The target is the ESAT-6-like protein from Mycobacteriaceae.

Target sequence: MPQPIKVDPQELAHLAGRIRDSADALRDGHRSTAATADDAQSGLAGRSARSIDGRTQRLRTATAELHRVLTSQADALSSAAAAYARTEENNRVQVESLDPTTL

Starting binder sequence: MSKIDKFIEKLEKRHEKAEEKGEDAGVKAGLIDGIELLKIYKIVSKVMPEKTVKKFVKKLVKKEKEKAKEDGNEELEELFEEMMEILS

All structures and outcomes here are computed predictions, with no binding measurements behind them.

## Round 1: position 67

Lys67, in the binder's third helix, hydrogen-bonds to target Ser51 and lies against Arg55. What does K67E do?

Prediction: The binder is predicted to bind more tightly, and this variant becomes the current lead. Glu67 gives up the Ser51 bond but forms salt bridges with target Arg55 and Arg58. A negative charge probably suits these arginines better than lysine's positive one.

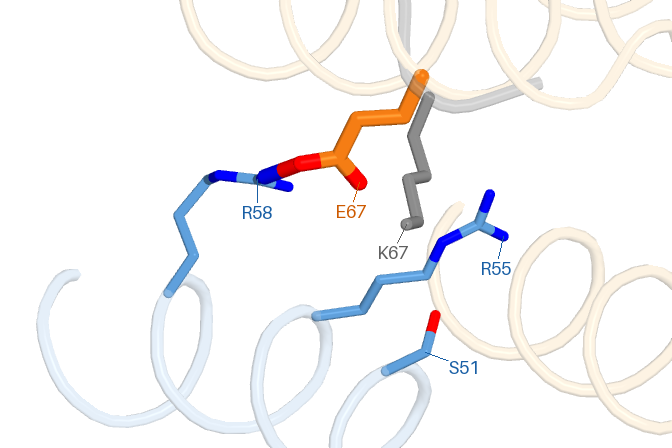
K67E beside target Ser51, Arg55 and Arg58, with the old side chain in gray, the new in orange and target residues in blue. Dashes in these pictures mark polar contacts in a single prediction; the text goes by what most predictions agree on, which may be fewer bonds.

## Round 2: positions 43, 56 and 60

Binder Ile43, in the second helix, rests against target Ser22, Ala25 and Leu26. In the third helix, Phe56 meets target Ala62 and Leu66, and Leu60 meets Arg58 and Ala62. How does I43V+F56S+L60M fare?

Prediction: The predicted effect is strongly negative, and the lead stands. The binder can no longer be placed reliably on the target. Shrinking Ile43 and Phe56 plausibly strips away nonpolar contact, though no single mutation can be blamed.

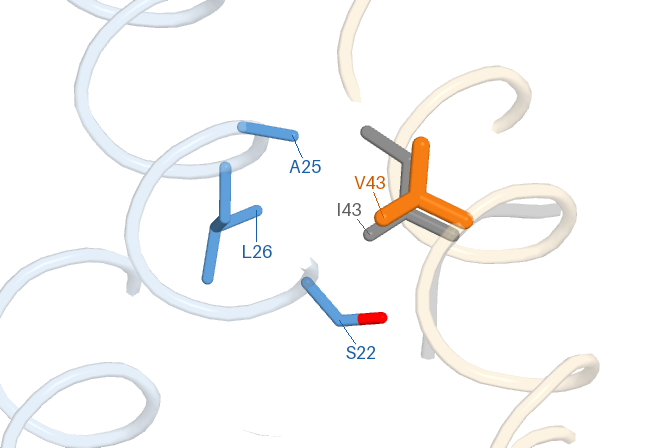
I43V with target Ser22, Ala25 and Leu26.

## Round 3: position 33

Asp33, in the binder's second helix, sits against target Leu59. What follows from D33S?

Prediction: Tighter binding is predicted, and Ser33 joins the lead. It touches target Arg55 instead of Leu59. Binder Glu36 gains a hydrogen bond to the target's His30 backbone and Glu64 settles against Arg55, while Gly26 loses its backbone bond to that arginine. The likely benefit is removing a charge from beside a leucine, where it is costly to shield from water.

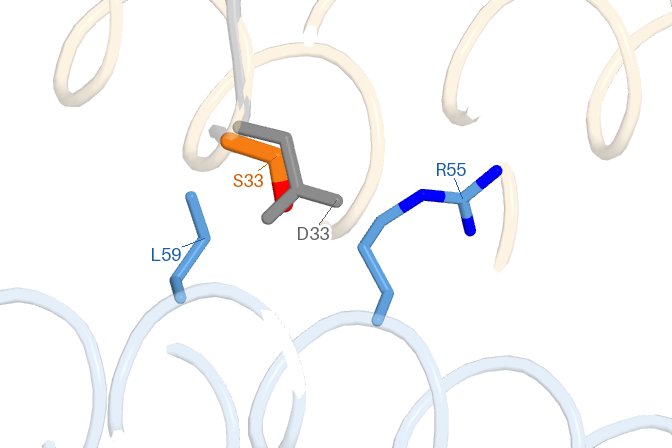
D33S with target Arg55 and Leu59.

## Round 4: position 43

Binder Ile43 covers target Ser22, Ala25 and Leu26. What happens with I43S?

Prediction: This variant is predicted to bind much more weakly, so Ile43 stays. Ser43 makes a backbone hydrogen bond with Ser22, and binder Val47 gains contact with target Arg18, but the isoleucine's packing is gone. A small polar side chain apparently cannot replace that nonpolar bulk.

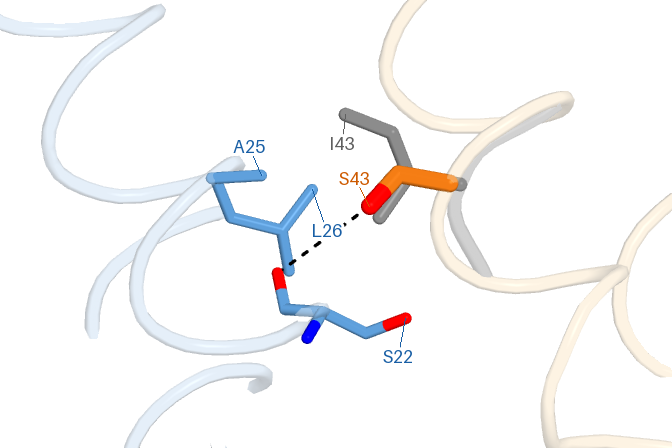
I43S with target Ser22, Ala25 and Leu26.

## Round 5: positions 33, 46 and 60

Binder Ser33 touches target Arg55, Lys46 has a backbone hydrogen bond with Arg18, and Leu60 lies against Arg58 and Ala62. What is the effect of S33D+K46I+L60I?

Prediction: The predicted effect is strongly negative, and none is kept. Asp33 is back against target Leu59, Ile46 only grazes Arg18, and Ile60 only brushes Arg58, Leu59 and Ala62. Undoing round 3 probably contributes, and the looser contacts at 46 and 60 may add to the cost.

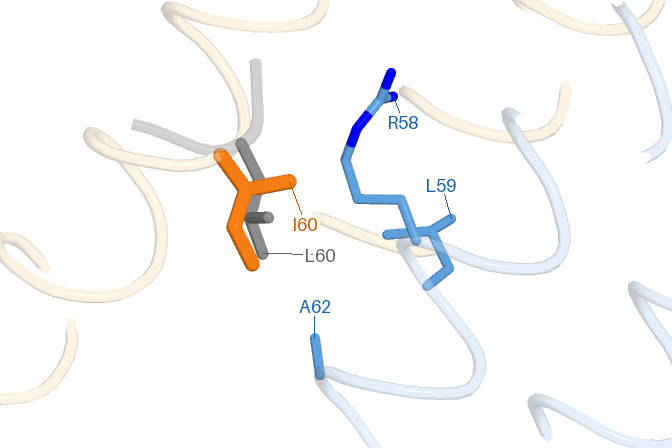
L60I with target Arg58, Leu59 and Ala62.

## Round 6: position 29

Ala29, in the binder's second helix, rests on target Ile52. How does A29G change things?

Prediction: The variant is predicted to bind more tightly and takes over as the lead. Gly29 hardly reaches Ile52 or Arg55, but its neighbors gain contacts: binder Asp24 hydrogen-bonds to target Ser48, Ala25 meets Ile52, and Lys28 meets Ala40. Losing the methyl group may let this end of the helix sit closer.

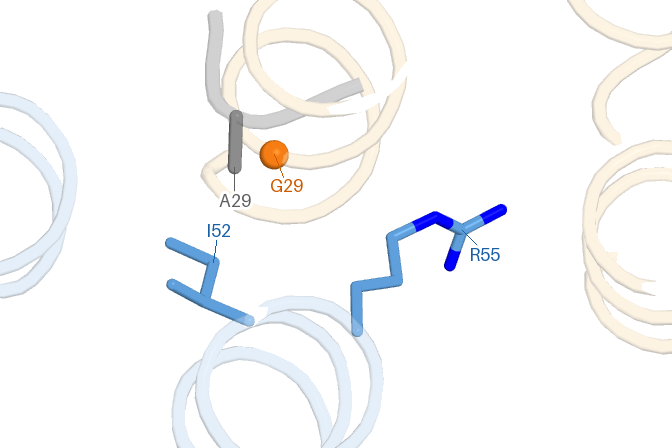
A29G with target Ile52 and Arg55.

## Round 7: position 79

Leu79, in the binder's fourth helix, has no lasting contact with the target. Does L79Y matter?

Prediction: Predicted binding is essentially unchanged, and the lead keeps Leu79. The tyrosine also stays off the target, which probably explains why its ring and hydroxyl add nothing.

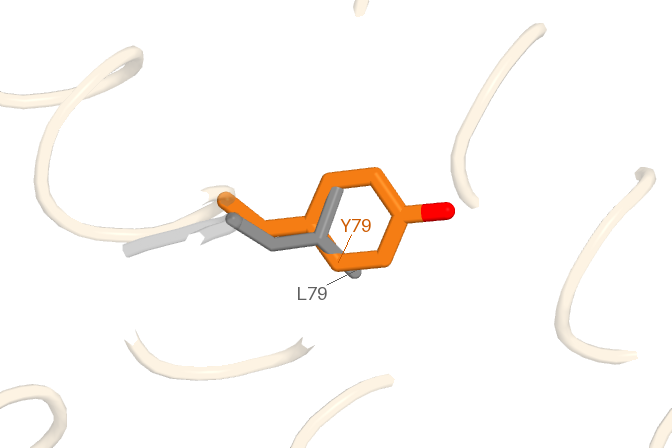
L79Y, with no target residue near enough to be drawn.

## Round 8: position 36

Glu36, in the binder's second helix, hydrogen-bonds to target His30 and Thr33 and lies against both of them and Leu59. What does E36N bring?

Prediction: Much weaker binding is predicted, so Glu36 remains. No dependable bound arrangement emerges. Asparagine is shorter and uncharged, and probably cannot reproduce the glutamate's hydrogen bonds.

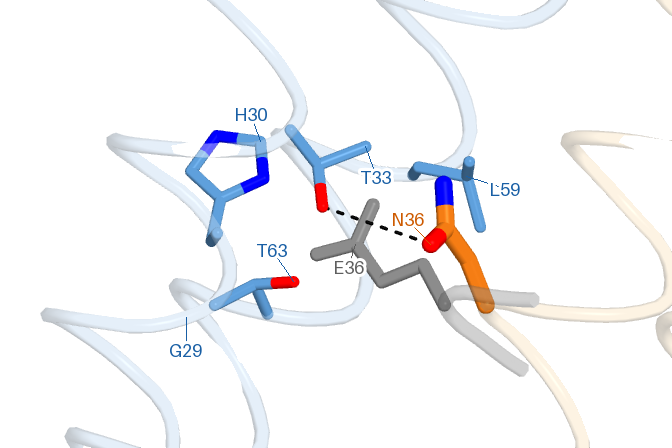
E36N with target Gly29, His30, Thr33, Leu59 and Thr63.

## Round 9: positions 24, 68 and 80

Asp24, in a binder loop, hydrogen-bonds to target Ser48, while Ala68 in the third helix and Phe80 in the fourth only skim Arg55. What comes of D24W+A68V+F80I?

Prediction: The predicted effect is about neutral, and the lead is retained. Trp24 grazes Ser48, Val68 skims Arg55, and Ile80 has no lasting target contact. Binder Leu60 gains contact with target Ala62, while Ile32 loses Thr33 and Glu67 loses its salt bridge to Arg55. The mutated positions may be peripheral, or their effects may cancel.

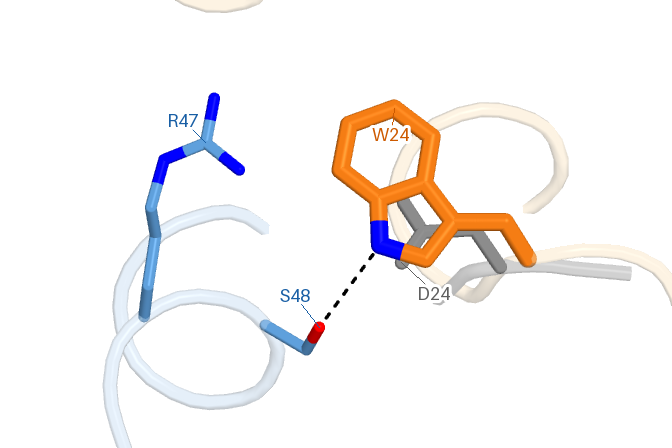
D24W with target Arg47 and Ser48.

## Round 10: positions 36, 40 and 44

Along the binder's second helix, Glu36 bonds to target His30 and Thr33, Ile40 contacts Leu26 and Thr63, and Val44 touches Leu26. How does E36Q+I40K+V44A turn out?

Prediction: It is predicted to bind far more weakly and is set aside, with no trustworthy placement on the target. Gln36 keeps glutamate's length but not its charge, Lys40 brings a charge to a nonpolar patch, and Ala44 offers less surface. Any of these could be responsible.

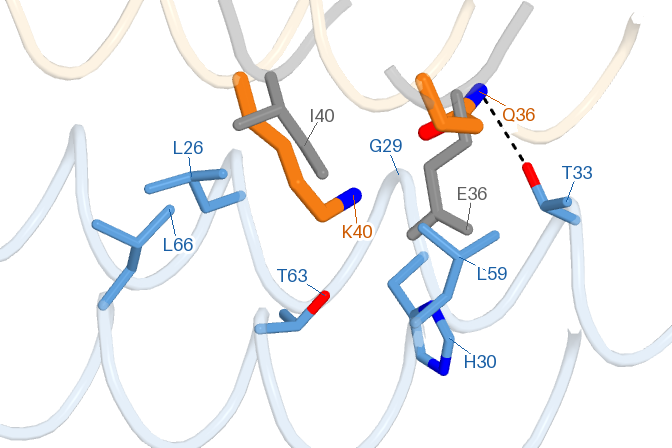
E36Q and I40K with target Leu26, Gly29, His30, Thr33, Leu59, Thr63 and Leu66.

## Round 11: positions 36, 37 and 68

Binder Glu36 bonds to target His30 and Thr33, its neighbor Leu37 leans on Leu59, and Ala68 skims Arg55. What about E36K+L37M+A68F?

Prediction: The predicted effect is strongly negative, and the lead is unchanged. How this variant would sit on the target is uncertain. Lysine cannot accept hydrogen bonds as glutamate does, making it a likely culprit, but Met37 and the bulky Phe68 may share the blame.

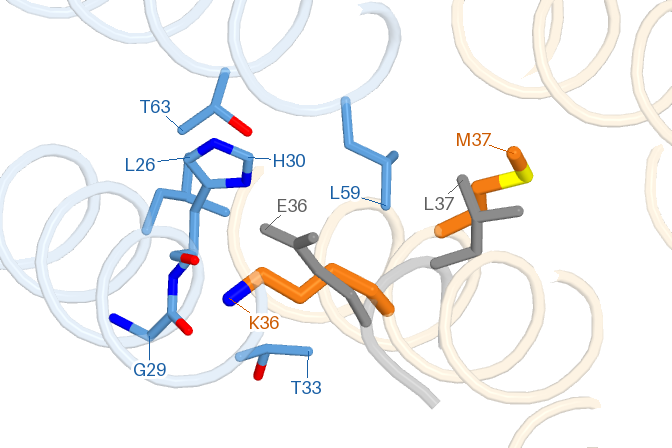
E36K and L37M with target Leu26, Gly29, His30, Thr33, Leu59 and Thr63.

## Round 12: position 46

Lys46, in the binder's second helix, has a backbone hydrogen bond with target Arg18. What does the charge reversal K46E do?

Prediction: Binding is predicted to stay about the same, and Lys46 is kept. Glu46 makes the same bond and adds no salt bridge. Because the contact uses the backbone, side-chain charge probably matters little.

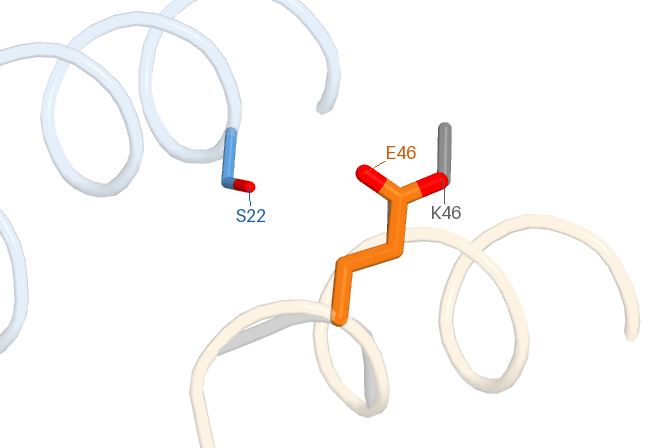
K46E with target Ser22.

## Round 13: positions 4, 26 and 71

Binder Ile4, in the first helix, is away from the target. Gly26, in the second, grazes target Ser51, and Asp71, in the third, forms salt bridges with Arg47 and Arg55. What results from I4V+G26A+D71E?

Prediction: The predicted effect is positive, and all three enter the lead. Val4 stays off the target, Ala26 rests on Ser48, and Glu71 keeps the Arg55 bridge while trading Arg47 for a hydrogen bond to Ser51.

Elsewhere, binder Ile32 gains contact with target Ala37 and Leu60 with Ala62. Glu64 swaps packing against Arg55 for a backbone hydrogen bond, and Ala25 leaves Leu44 and Ile52. The added methyl at 26 and longer reach at 71 may both help, but neither is tested alone.

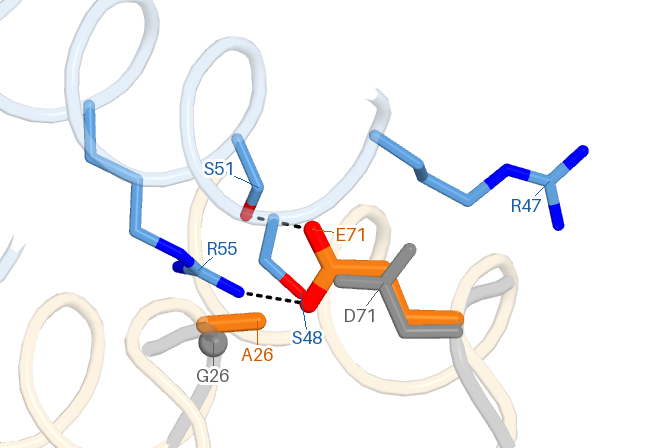
D71E and G26A with target Arg47, Ser48, Ser51 and Arg55.

## Round 14: position 71

Binder Glu71 hydrogen-bonds to target Ser51 and pairs with Arg55. How does E71R compare?

Prediction: It is predicted to bind much more weakly, and Glu71 stays. Arg71 still bonds to Ser51 but puts a positive charge near Arg55. Binder Glu64 regains packing against Arg55, while Ala25, Lys28 and Ile32 lose contact with target Ser48, Ala40 and Ala37, respectively. Replacing attraction with repulsion probably loosens this end of the interface.

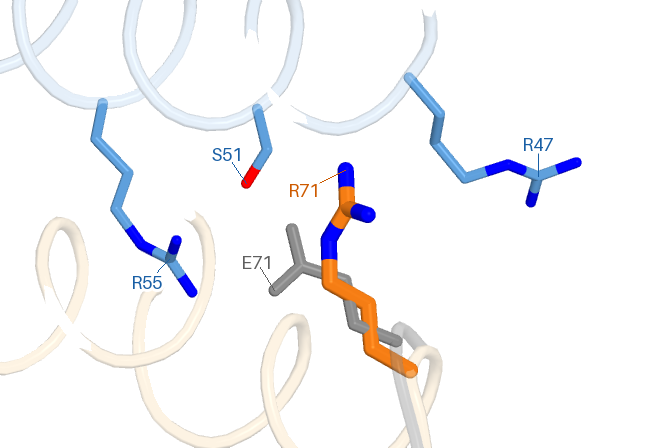
E71R with target Arg47, Ser51 and Arg55.

## Round 15: position 36

Binder Glu36 hydrogen-bonds to target His30, including its backbone, and to Thr33, and also touches Leu59. What is the result of E36L?

Prediction: Far weaker binding is predicted, and the mutation is dropped. The bound arrangement becomes unreliable. Leucine might suit Leu59, but its side chain forms no hydrogen bonds, suggesting that nonpolar contact is not enough here.

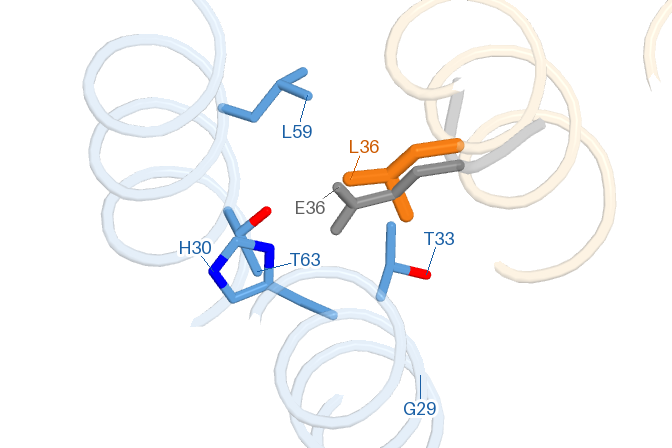
E36L with target Gly29, His30, Thr33, Leu59 and Thr63.

## Round 16: positions 25, 44 and 48

Binder Ala25 touches target Ser48, Val44 touches Leu26, and Met48, in the loop after the second helix, touches Leu70. What happens with A25L+V44F+M48F?

Prediction: The predicted effect is strongly negative, so the lead holds. No convincing complex forms in the calculation. All three replacements are bulkier and may crowd a close-fitting surface, though their separate effects are unknown.

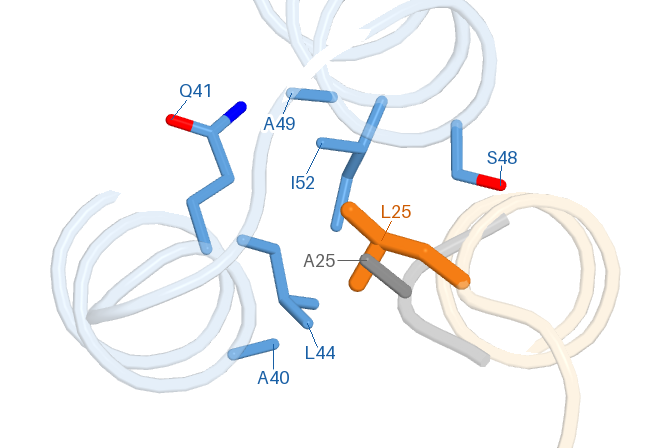
A25L with target Ala40, Gln41, Leu44, Ser48, Ala49 and Ile52.

## Round 17: position 36

Binder Glu36 still bonds to target His30 and Thr33 and lies against Leu59. What does E36N do now that the lead carries the round 13 mutations?

Prediction: As in round 8, it is predicted to bind much more weakly, without a reliable placement, and is not kept. The gains elsewhere apparently cannot make up for losing the glutamate.

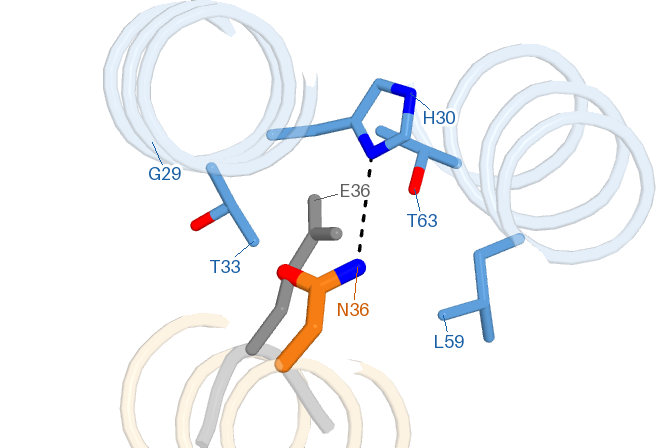
E36N with target Gly29, His30, Thr33, Leu59 and Thr63.

## What this target wants

The best design is the lead from round 13, carrying I4V+G26A+A29G+D33S+K67E+D71E. It is predicted to bind far more tightly than the starting binder, and its modelled interface is well defined.

Final binder sequence: MSKVDKFIEKLEKRHEKAEEKGEDAAVKGGLISGIELLKIYKIVSKVMPEKTVKKFVKKLVKKEKEEAKEEGNEELEELFEEMMEILS

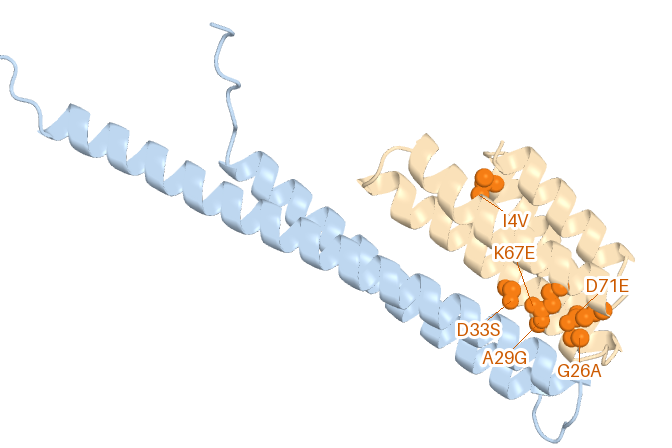
The whole final complex, with the target in pale blue, the binder in pale orange and side chains that differ from the start as orange spheres.

The predictions favor glutamate at binder position 36, hydrogen-bonded to target His30 and Thr33. Asparagine and leucine there each sharply weaken predicted binding, as do combinations containing glutamine or lysine.

Around it, they favor keeping a nonpolar face: binder Ile32 against target Thr33, Thr36 and Ala37; Leu37 against Leu59; Ile40, Ile43 and Val44 around Leu26; Val47 against Ile19; and Met48, Phe56 and Leu60 against Leu70, Leu66 and Ala62, respectively. The evidence is clearest for Ile43, since the others are changed only in combination or not at all.

Facing target Arg55 and Arg58, the predictions favor acidic side chains, supplied by binder Glu64, Glu67 and Glu71. Small residues suit the start of the second helix, with glycine preferred to alanine at 29 and serine to aspartate at 33. Tyrosine at 79 and glutamate at 46 make little predicted difference.

The predictions argue against positive charge at 67 or 71, a small polar residue at 43, enlarging positions 25, 44 and 48 together, and any of the tested replacements for Glu36.